Researcher: The target is HicB-like antitoxin of toxin-antitoxin system domain-containing protein.

Target sequence: MKYLIIIEKAVKNYSTYSPDLPGCVATGKTRETAEKNMKKAIEMHIRGLRRDHQPLPEPRSGAEYVRVG

Starting nanobody, numbered sequentially along the chain: QVQLVESGGGLVQAGGSLRLSCAASGFTGDFELVAWFRRAPGKEREFVAAILLSRGKTFYTDSVKGRFTISRDHAKNTVSLQMNSLRPEDTAVYYCAAQEDDDGIANVFGAEYWGQGTRVTVSA

Backbone model:
């Protein structure tokens, strides 16, 4: 199962979230570290949903770059 | 000892509004994530909304998007949930939960501190 993640460069680190998993967030000093931490965060999120007997959100989001100007 | 205290619950007619607040006591560190969960009578606990305090980024479950707004009051050091256009299905006990920074991971299911809840009843 795959979820889309969005990686954003901040002033001092990288942060990441998933549009399909509200409240699941990770950061890291490098893009690689942020992505590694996000995998752990998603695994925790899935376990939490199962523990609470909630359905797993369907992965519905996509991302595109669009050329302008 | 750390306690989260919710306030602002009550009885309201459908279409009405309520504002919940969450305050922490006995805590000397910083929270990274504050979230609201709710449990309707006879139902499982579900996530409602969260705010990442370092960045102000907010998250909402689909059923409350556009109706609920989570925010931080820096002056009072509280987190609030503004609930507008309330529906009978929003009836629940609402819980505040919080997580300290965990090595670059913030997840609503990683919350370490929980309040005792405040009851919201929405009548038809």
């Amino acid at each position: 199962m795959k979820y889309l993640i969005i990686i954003e460069k901040a002033v001092k680190n990288y942060s990441t979230y998933s549009p399909d998993l509200p409240g699941c967030v990770a950061t890291g000093k490098t893009r690689e570290t942020a992505e590694k931490n996000m995998k752990k965060a998603i695994e925790m999120h899935i376990r939490g949903l199962r523990r609470d007997h909630q359905p797993l959100p369907e992965p519905r989001s996509g991302a595109e770059y669009v050329r302008v100007g | 000892q750390v306690q989260l205290v919710e306030s602002g619950g009550g009885l309201v007619q459908a279409g009405g509004s309520l504002r919940l607040s969450c305050a922490a006591s006995g805590f000397t560190g910083d929270f990274e994530l504050v979230a609201w969960f709710r449990r309707a009578p006879g139902k499982e606990r579900e996530f409602v909304a969260a705010i990442l305090l370092s960045r102000g980024k907010t998250f909402y479950t689909d059923s409350v998007k556009g109706r609920f707004t989570i925010s931080r009051d820096h002056a009072k050091n509280t987190v609030s949930l503004q609930m507008n256009s309330l529906r009978p299905e929003d009836t629940a006990v609402y819980y505040c939960a919080a997580q300290e920074d965990d090595d670059g991971i913030a997840n609503v299911f990683g919350a370490e501190y929980w309040g005792q809840g405040t009851r919201v009843t929405v009548s038809a």

Modeller: All structures and outcomes here are computed rather than measured, so real binding may differ.

Researcher: The first trial is Arg55→Thr, in the binder's CDR2. How does it fare?

Modeller: It ranks worse than the starting design. Arg55 forms a salt bridge with target Glu8 and a hydrogen bond with target Ser15, whereas threonine makes no consistent contact. It is probably too short to reach those strand residues. The starting design remains the parent sequence, on which mutations are made and judged.

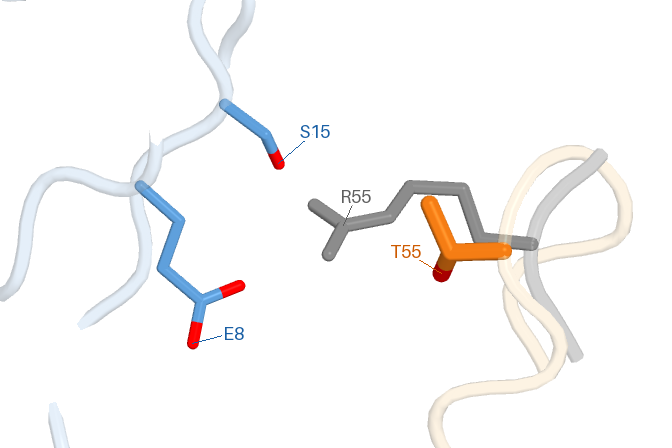
Arg55→Thr beside target Glu8 and Ser15, with the old side chain gray, the new one orange and target residues blue. Only one of the repeated predictions is pictured each time, with dashes for its possible hydrogen bonds; a bond that most other predictions lack is treated as absent in the text.

Researcher: What about Asn107→Leu, in CDR3?

Modeller: It is a far poorer predicted binder. Asn107 lies against Met44 and His45 on a target helix, hydrogen bonding to His45 and the backbone of Ala41. With leucine, the binder cannot be placed reliably. Leucine is similar in size but its side chain cannot hydrogen bond, which suggests that polarity matters here.

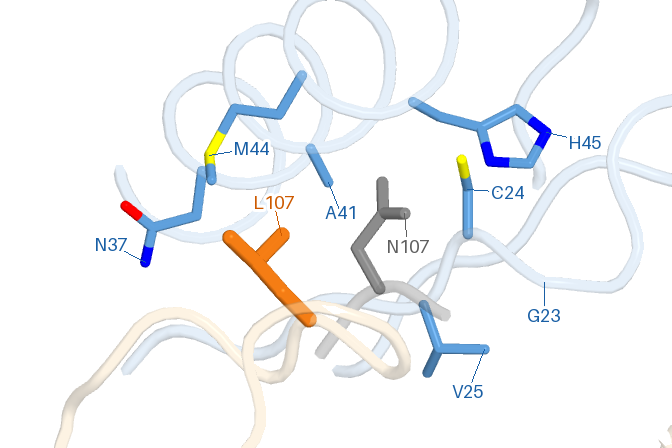
Asn107→Leu with target residues including Ala41, Met44 and His45.

Researcher: And Val108→Gln, at the next position?

Modeller: That is computed to be unfavorable. Val108 rests on target Gly23, and their backbones share a hydrogen bond. Glutamine gives up both interactions and touches target His45 instead. Binder Asp30, Glu32 and Leu33 gain contacts with target Lys12, Thr27 and Val25, but framework Glu44 and Arg45 lose contacts along target Asp52 to Gln54, so the whole binder appears to shift.

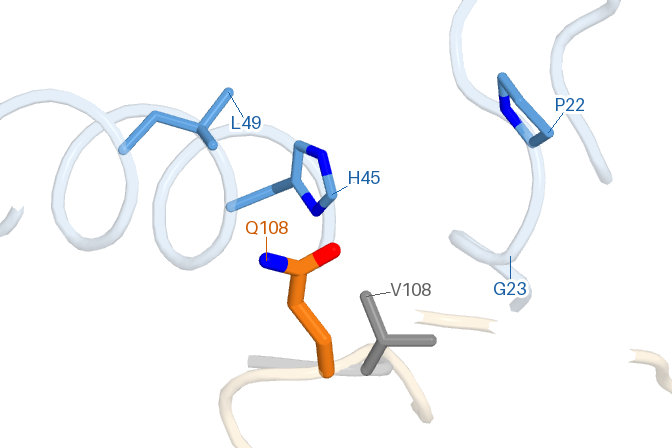
Val108→Gln near target Pro22, Gly23, His45 and Leu49.

Researcher: How does Val108→Leu compare with the parent sequence?

Modeller: It ranks far worse. Where valine sits against target Gly23, leucine yields no dependable bound arrangement, so there are no new contacts to interpret. Being hydrophobic is evidently not enough. Valine's compact, beta-branched shape may support backbone pairing in a way that neither leucine nor glutamine does.

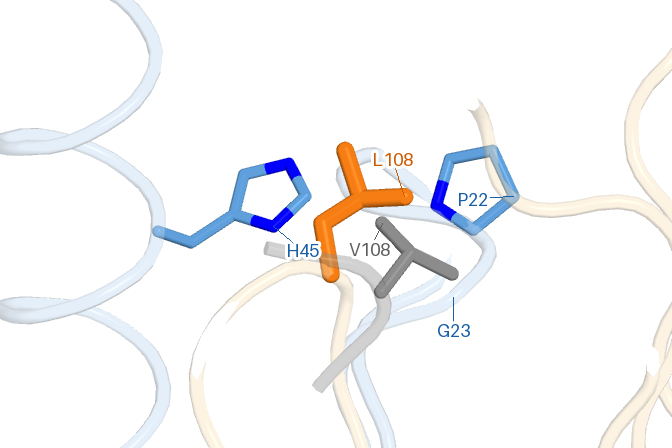
Val108→Leu beside target Pro22, Gly23 and His45.

Researcher: Back in CDR2, what does Arg55→Ile do?

Modeller: It is predicted to weaken binding. Isoleucine touches target Ser15, but loses arginine's hydrogen bond to it and the salt bridge with target Glu8. A nonpolar contact seems a poor exchange on this polar patch.

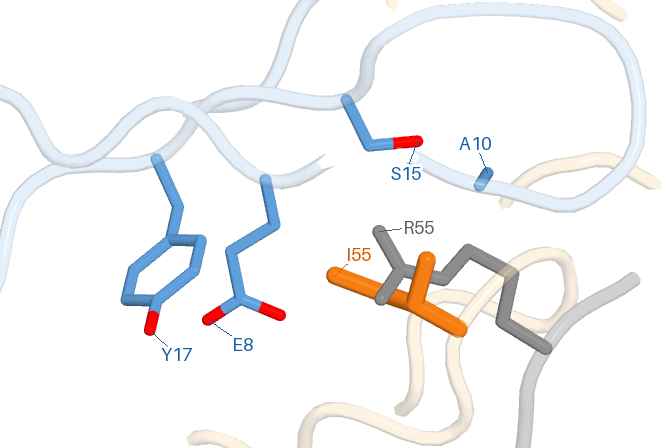
Arg55→Ile with target Glu8, Ala10, Ser15 and Tyr17.

Researcher: What happens with Phe59→Asn, also in CDR2?

Modeller: It is far inferior by the score. The phenylalanine ring covers target Pro22, Gly23 and Val25. Asparagine keeps the first two but no longer reaches Val25, and added packing between binder Arg55 and target Ser15 does not compensate. This patch probably needs a broad hydrophobic face.

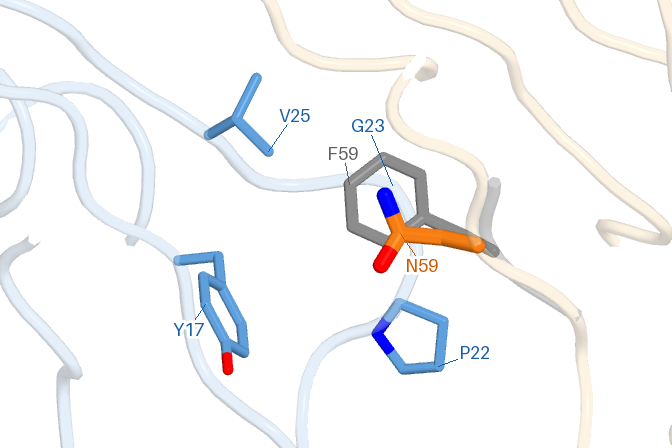
Phe59→Asn near target Tyr17, Pro22, Gly23 and Val25.

Researcher: And Asn107→Met in CDR3?

Modeller: It is computed to be strongly unfavorable. As with leucine, the predicted complex is too uncertain to read. Methionine is flexible, but that apparently cannot make up for removing the amide that hydrogen bonds to target Ala41 and His45.

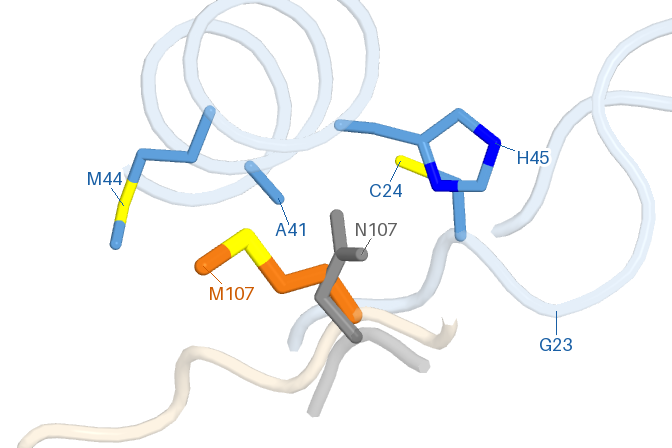
Asn107→Met with target Gly23, Cys24, Ala41, Met44 and His45.

Researcher: Further along CDR3, how does Phe109→Leu do?

Modeller: It is predicted to weaken binding greatly. Phe109 lies across His45, Gly48 and Leu49 of the target helix, and the leucine variant finds no convincing position on the target. Glycine leaves an open spot on a helix surface, which a flat ring may cover better than a branched aliphatic group.

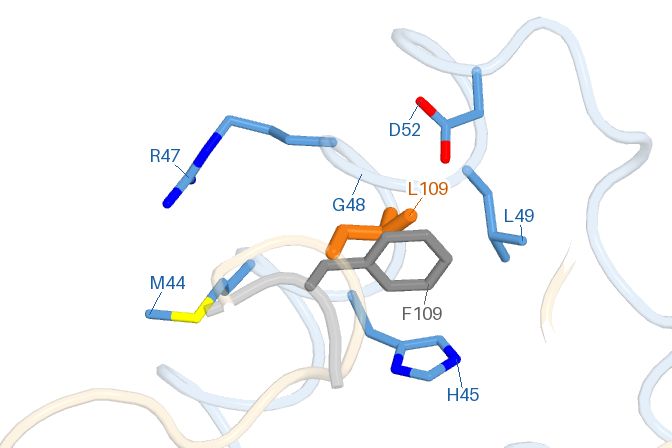
Phe109→Leu laid onto the earlier design's pose, near target His45, Gly48 and Leu49.

Researcher: What comes of Ile105→Val, in the same loop?

Modeller: The variant ranks worse. Ile105 meets the target helix at Asn37, Lys40 and Ala41. Valine, one carbon smaller, retains Asn37 and Ala41 but loses Lys40, so isoleucine's extra reach seems useful. The parent sequence is still the starting design.

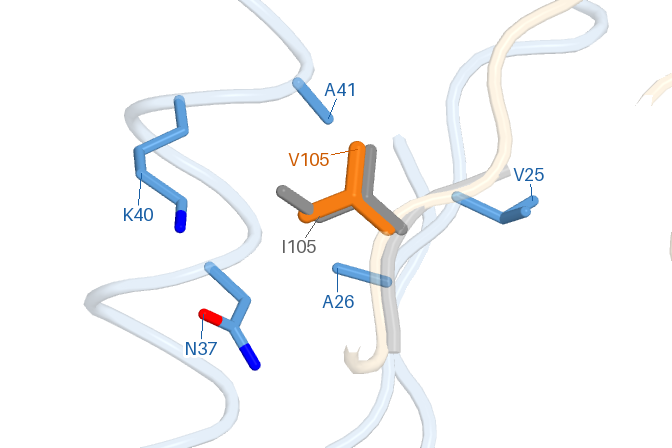
Ile105→Val with target residues including Asn37, Lys40 and Ala41.

Researcher: What is the outcome of Phe109→Tyr?

Modeller: It is a better predicted binder and becomes the parent sequence. Tyrosine preserves the ring's contacts with target His45, Gly48 and Leu49, and its backbone gains a hydrogen bond to target Arg51. Binder Arg45 also comes near Arg51, a potentially repulsive pairing. The gain may come from a subtle repositioning, since the new bond does not involve the added hydroxyl.

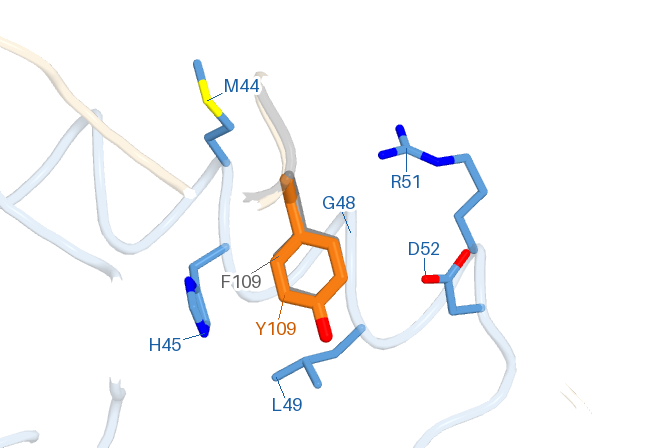
Phe109→Tyr near target His45, Gly48, Leu49 and Arg51.

Researcher: With Tyr109 in place, how does Arg55→Met fare?

Modeller: It is inferior by the score. In this parent sequence, Arg55 hydrogen bonds to target Asn13 and Ser15. Methionine only grazes Ser15, and the bond from binder Tyr109 to target Arg51 also disappears. Taken with threonine and isoleucine, this suggests that the position needs both length and a polar tip.

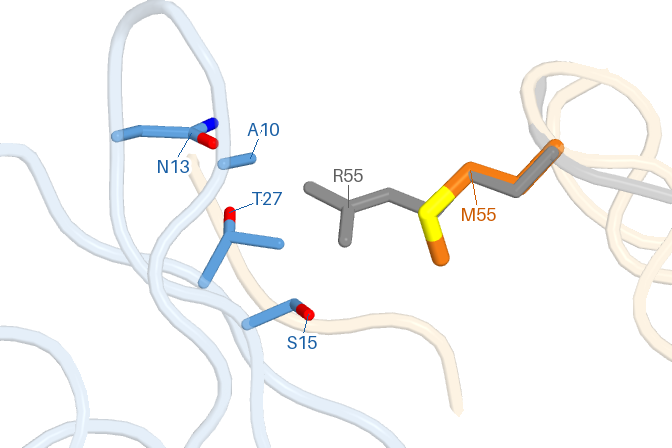
Arg55→Met beside target Ala10, Asn13, Ser15 and Thr27.

Researcher: What about Asn107→Thr?

Modeller: It ranks better, and Thr107 joins Tyr109 in the parent sequence. Threonine still nestles against target Met44 and His45 and hydrogen bonds to His45, although asparagine's bond to the target Ala41 backbone is gone. The contacts alone do not explain the gain. One possibility is that beta branching favors an extended backbone here while the hydroxyl satisfies the histidine.

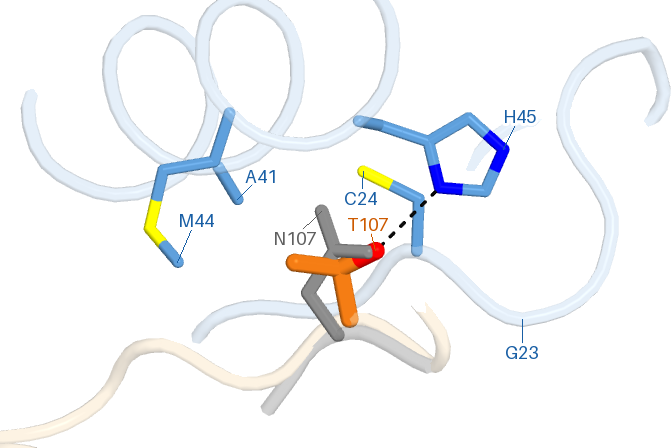
Asn107→Thr with target Gly23, Cys24, Ala41, Met44 and His45.

Researcher: How does Lys57→Arg, in CDR2, turn out?

Modeller: It ranks about the same, so Lys57 stays. Both side chains lie against target Tyr17, and arginine adds a salt bridge with target Glu8. That brings no clear benefit, perhaps because pairing the charges only just repays the cost of taking them away from water.

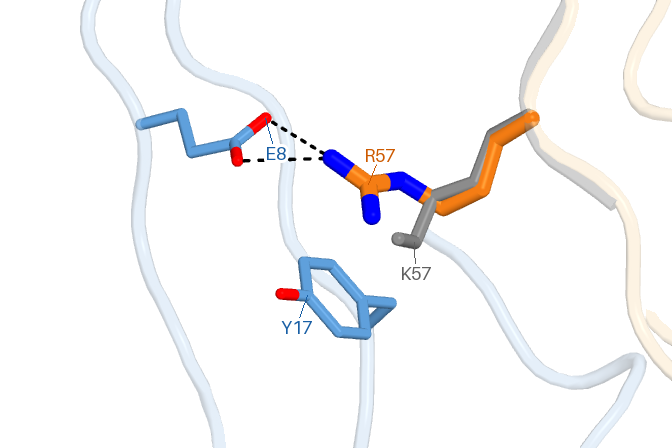
Lys57→Arg beside target Glu8 and Tyr17.

Researcher: And Ala106→Phe, in CDR3?

Modeller: It is predicted to strengthen binding, and is carried forward with Thr107 and Tyr109. Alanine engages target Val25 only through a hydrogen bond between their backbones. Phenylalanine keeps that bond and also packs against the valine, plausibly burying more hydrophobic surface along the target strand.

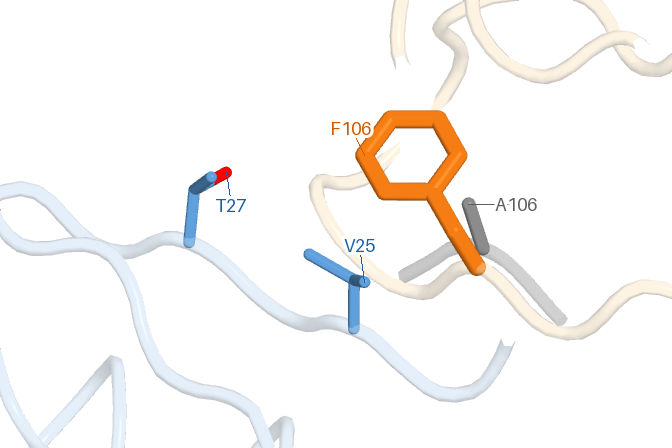
Ala106→Phe near target Val25 and Thr27.

Researcher: What does Phe59→Asn do in this parent sequence?

Modeller: It is again computed to be unfavorable, though less severely. Asparagine keeps target Pro22 and Gly23 and now hydrogen bonds to the Gly23 backbone, but still loses Val25. Elsewhere, the backbone of binder Asp103 gains a bond to target Asn37, while binder Arg55 stops packing against target Ser15. The new polar contacts apparently cannot replace the ring.

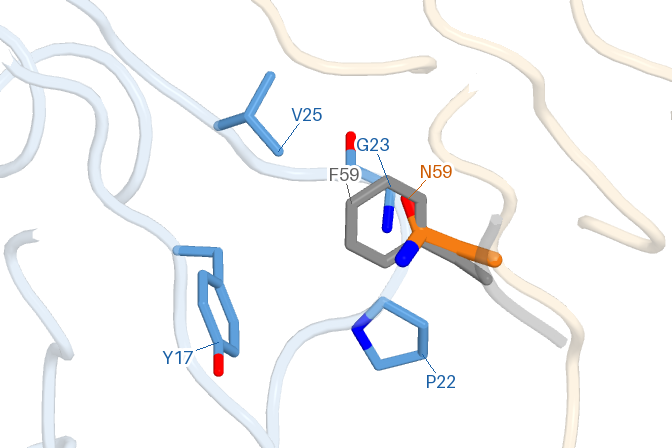
Phe59→Asn with target Tyr17, Pro22, Gly23 and Val25.

Researcher: How about Gly104→Leu, in CDR3?

Modeller: That gives a poorer predicted binder. The backbone hydrogen bond with target Thr27 survives, but the leucine side chain adds no contact, and binder Arg55 loses its packing on target Ser15. The local contacts offer no clear cause. Glycine may allow a loop conformation that is harder for leucine to adopt.

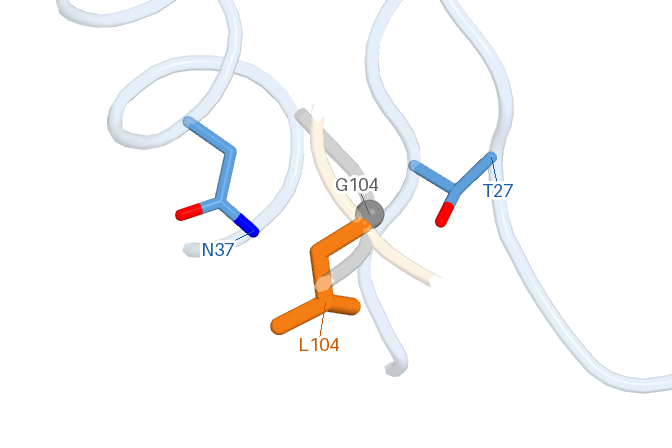
Gly104→Leu beside target Thr27 and Asn37.

Researcher: What is the effect of Thr107→Ile?

Modeller: It ranks far worse. Isoleucine keeps target Met44 and His45 and even reaches Ala41, but the hydrogen bond to His45 is lost, as is the packing of binder Arg55 on target Ser15. Both threonine and isoleucine are beta-branched, so branching alone is insufficient. Along with leucine and methionine, this points to the His45 hydrogen bond, although extra bulk may also contribute.

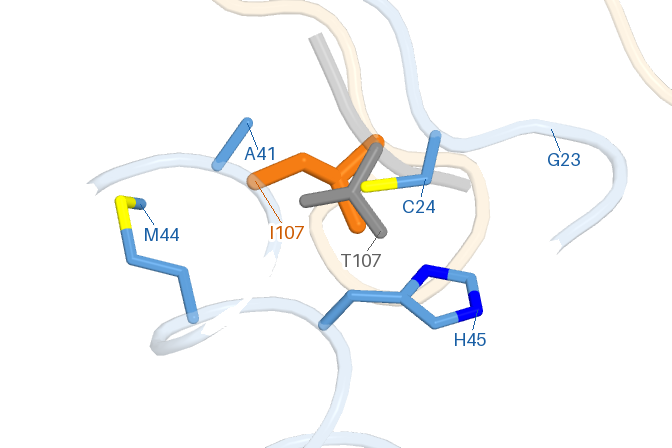
Thr107→Ile near target Gly23, Cys24, Ala41, Met44 and His45.

Researcher: And Phe59→Trp in CDR2?

Modeller: It is about level by the score, and Phe59 stays. Tryptophan covers the same target residues, Pro22, Gly23 and Val25. Binder Asp103 gains a backbone hydrogen bond to target Asn37, while binder Leu52 and Arg55 lose their packing on target Val25 and Ser15, respectively. The larger ring seems tolerated without offering a net advantage.

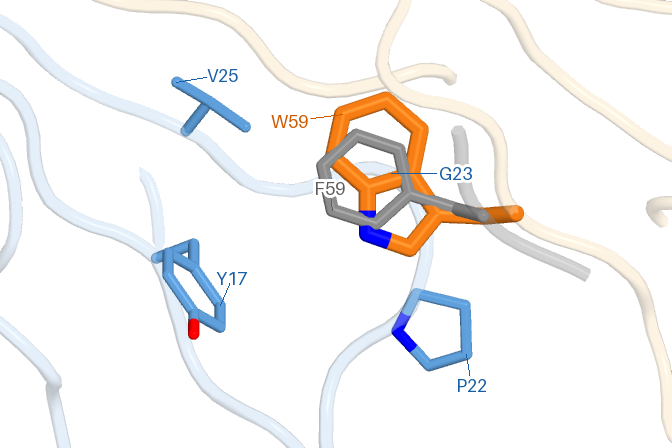
Phe59→Trp beside target Tyr17, Pro22, Gly23 and Val25.

Researcher: Which design is best overall?

Modeller: The one carrying Ala106→Phe/Asn107→Thr/Phe109→Tyr. It ranks far better than the starting design, and its interface is predicted with confidence.

Its sequence is: QVQLVESGGGLVQAGGSLRLSCAASGFTGDFELVAWFRRAPGKEREFVAAILLSRGKTFYTDSVKGRFTISRDHAKNTVSLQMNSLRPEDTAVYYCAAQEDDDGIFTVYGAEYWGQGTRVTVSA

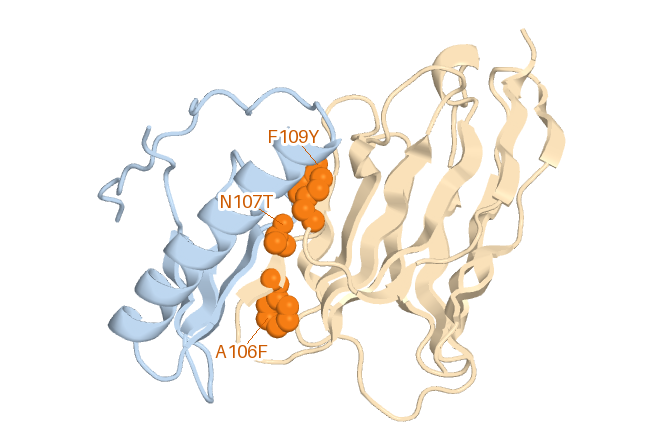
The whole final complex, with the target pale blue, the binder pale orange and the side chains that differ from the start as orange spheres.

Researcher: What does this target want from a binder?

Modeller: The predictions favor a CDR3 that pairs its backbone with the target's, from binder Gly104, Phe106 and Val108 to target Thr27, Val25 and Gly23. Among the residues tried, that means glycine at 104, a ring at 106 and compact valine at 108. The alternating binder positions face the target helix. They favor isoleucine's reach at 105, a small side chain at 107 that hydrogen bonds to target His45, preferably threonine, and an aromatic residue at 109 over target Gly48, preferably tyrosine.

In CDR2, the predictions favor long, polar arginine at 55 and either phenylalanine or tryptophan at 59, while lysine and arginine serve about equally at 57. In the final model, framework Glu44, Arg45, Phe47 and Asp62 also meet target His53, Asp52, Pro22 and Arg60, respectively, though no trial tests their importance.

The changes to avoid, by these predictions, are nonpolar side chains at 107, loss of the ring at 59 or 109, larger residues at 104 or 108, and shorter, uncharged replacements for Arg55.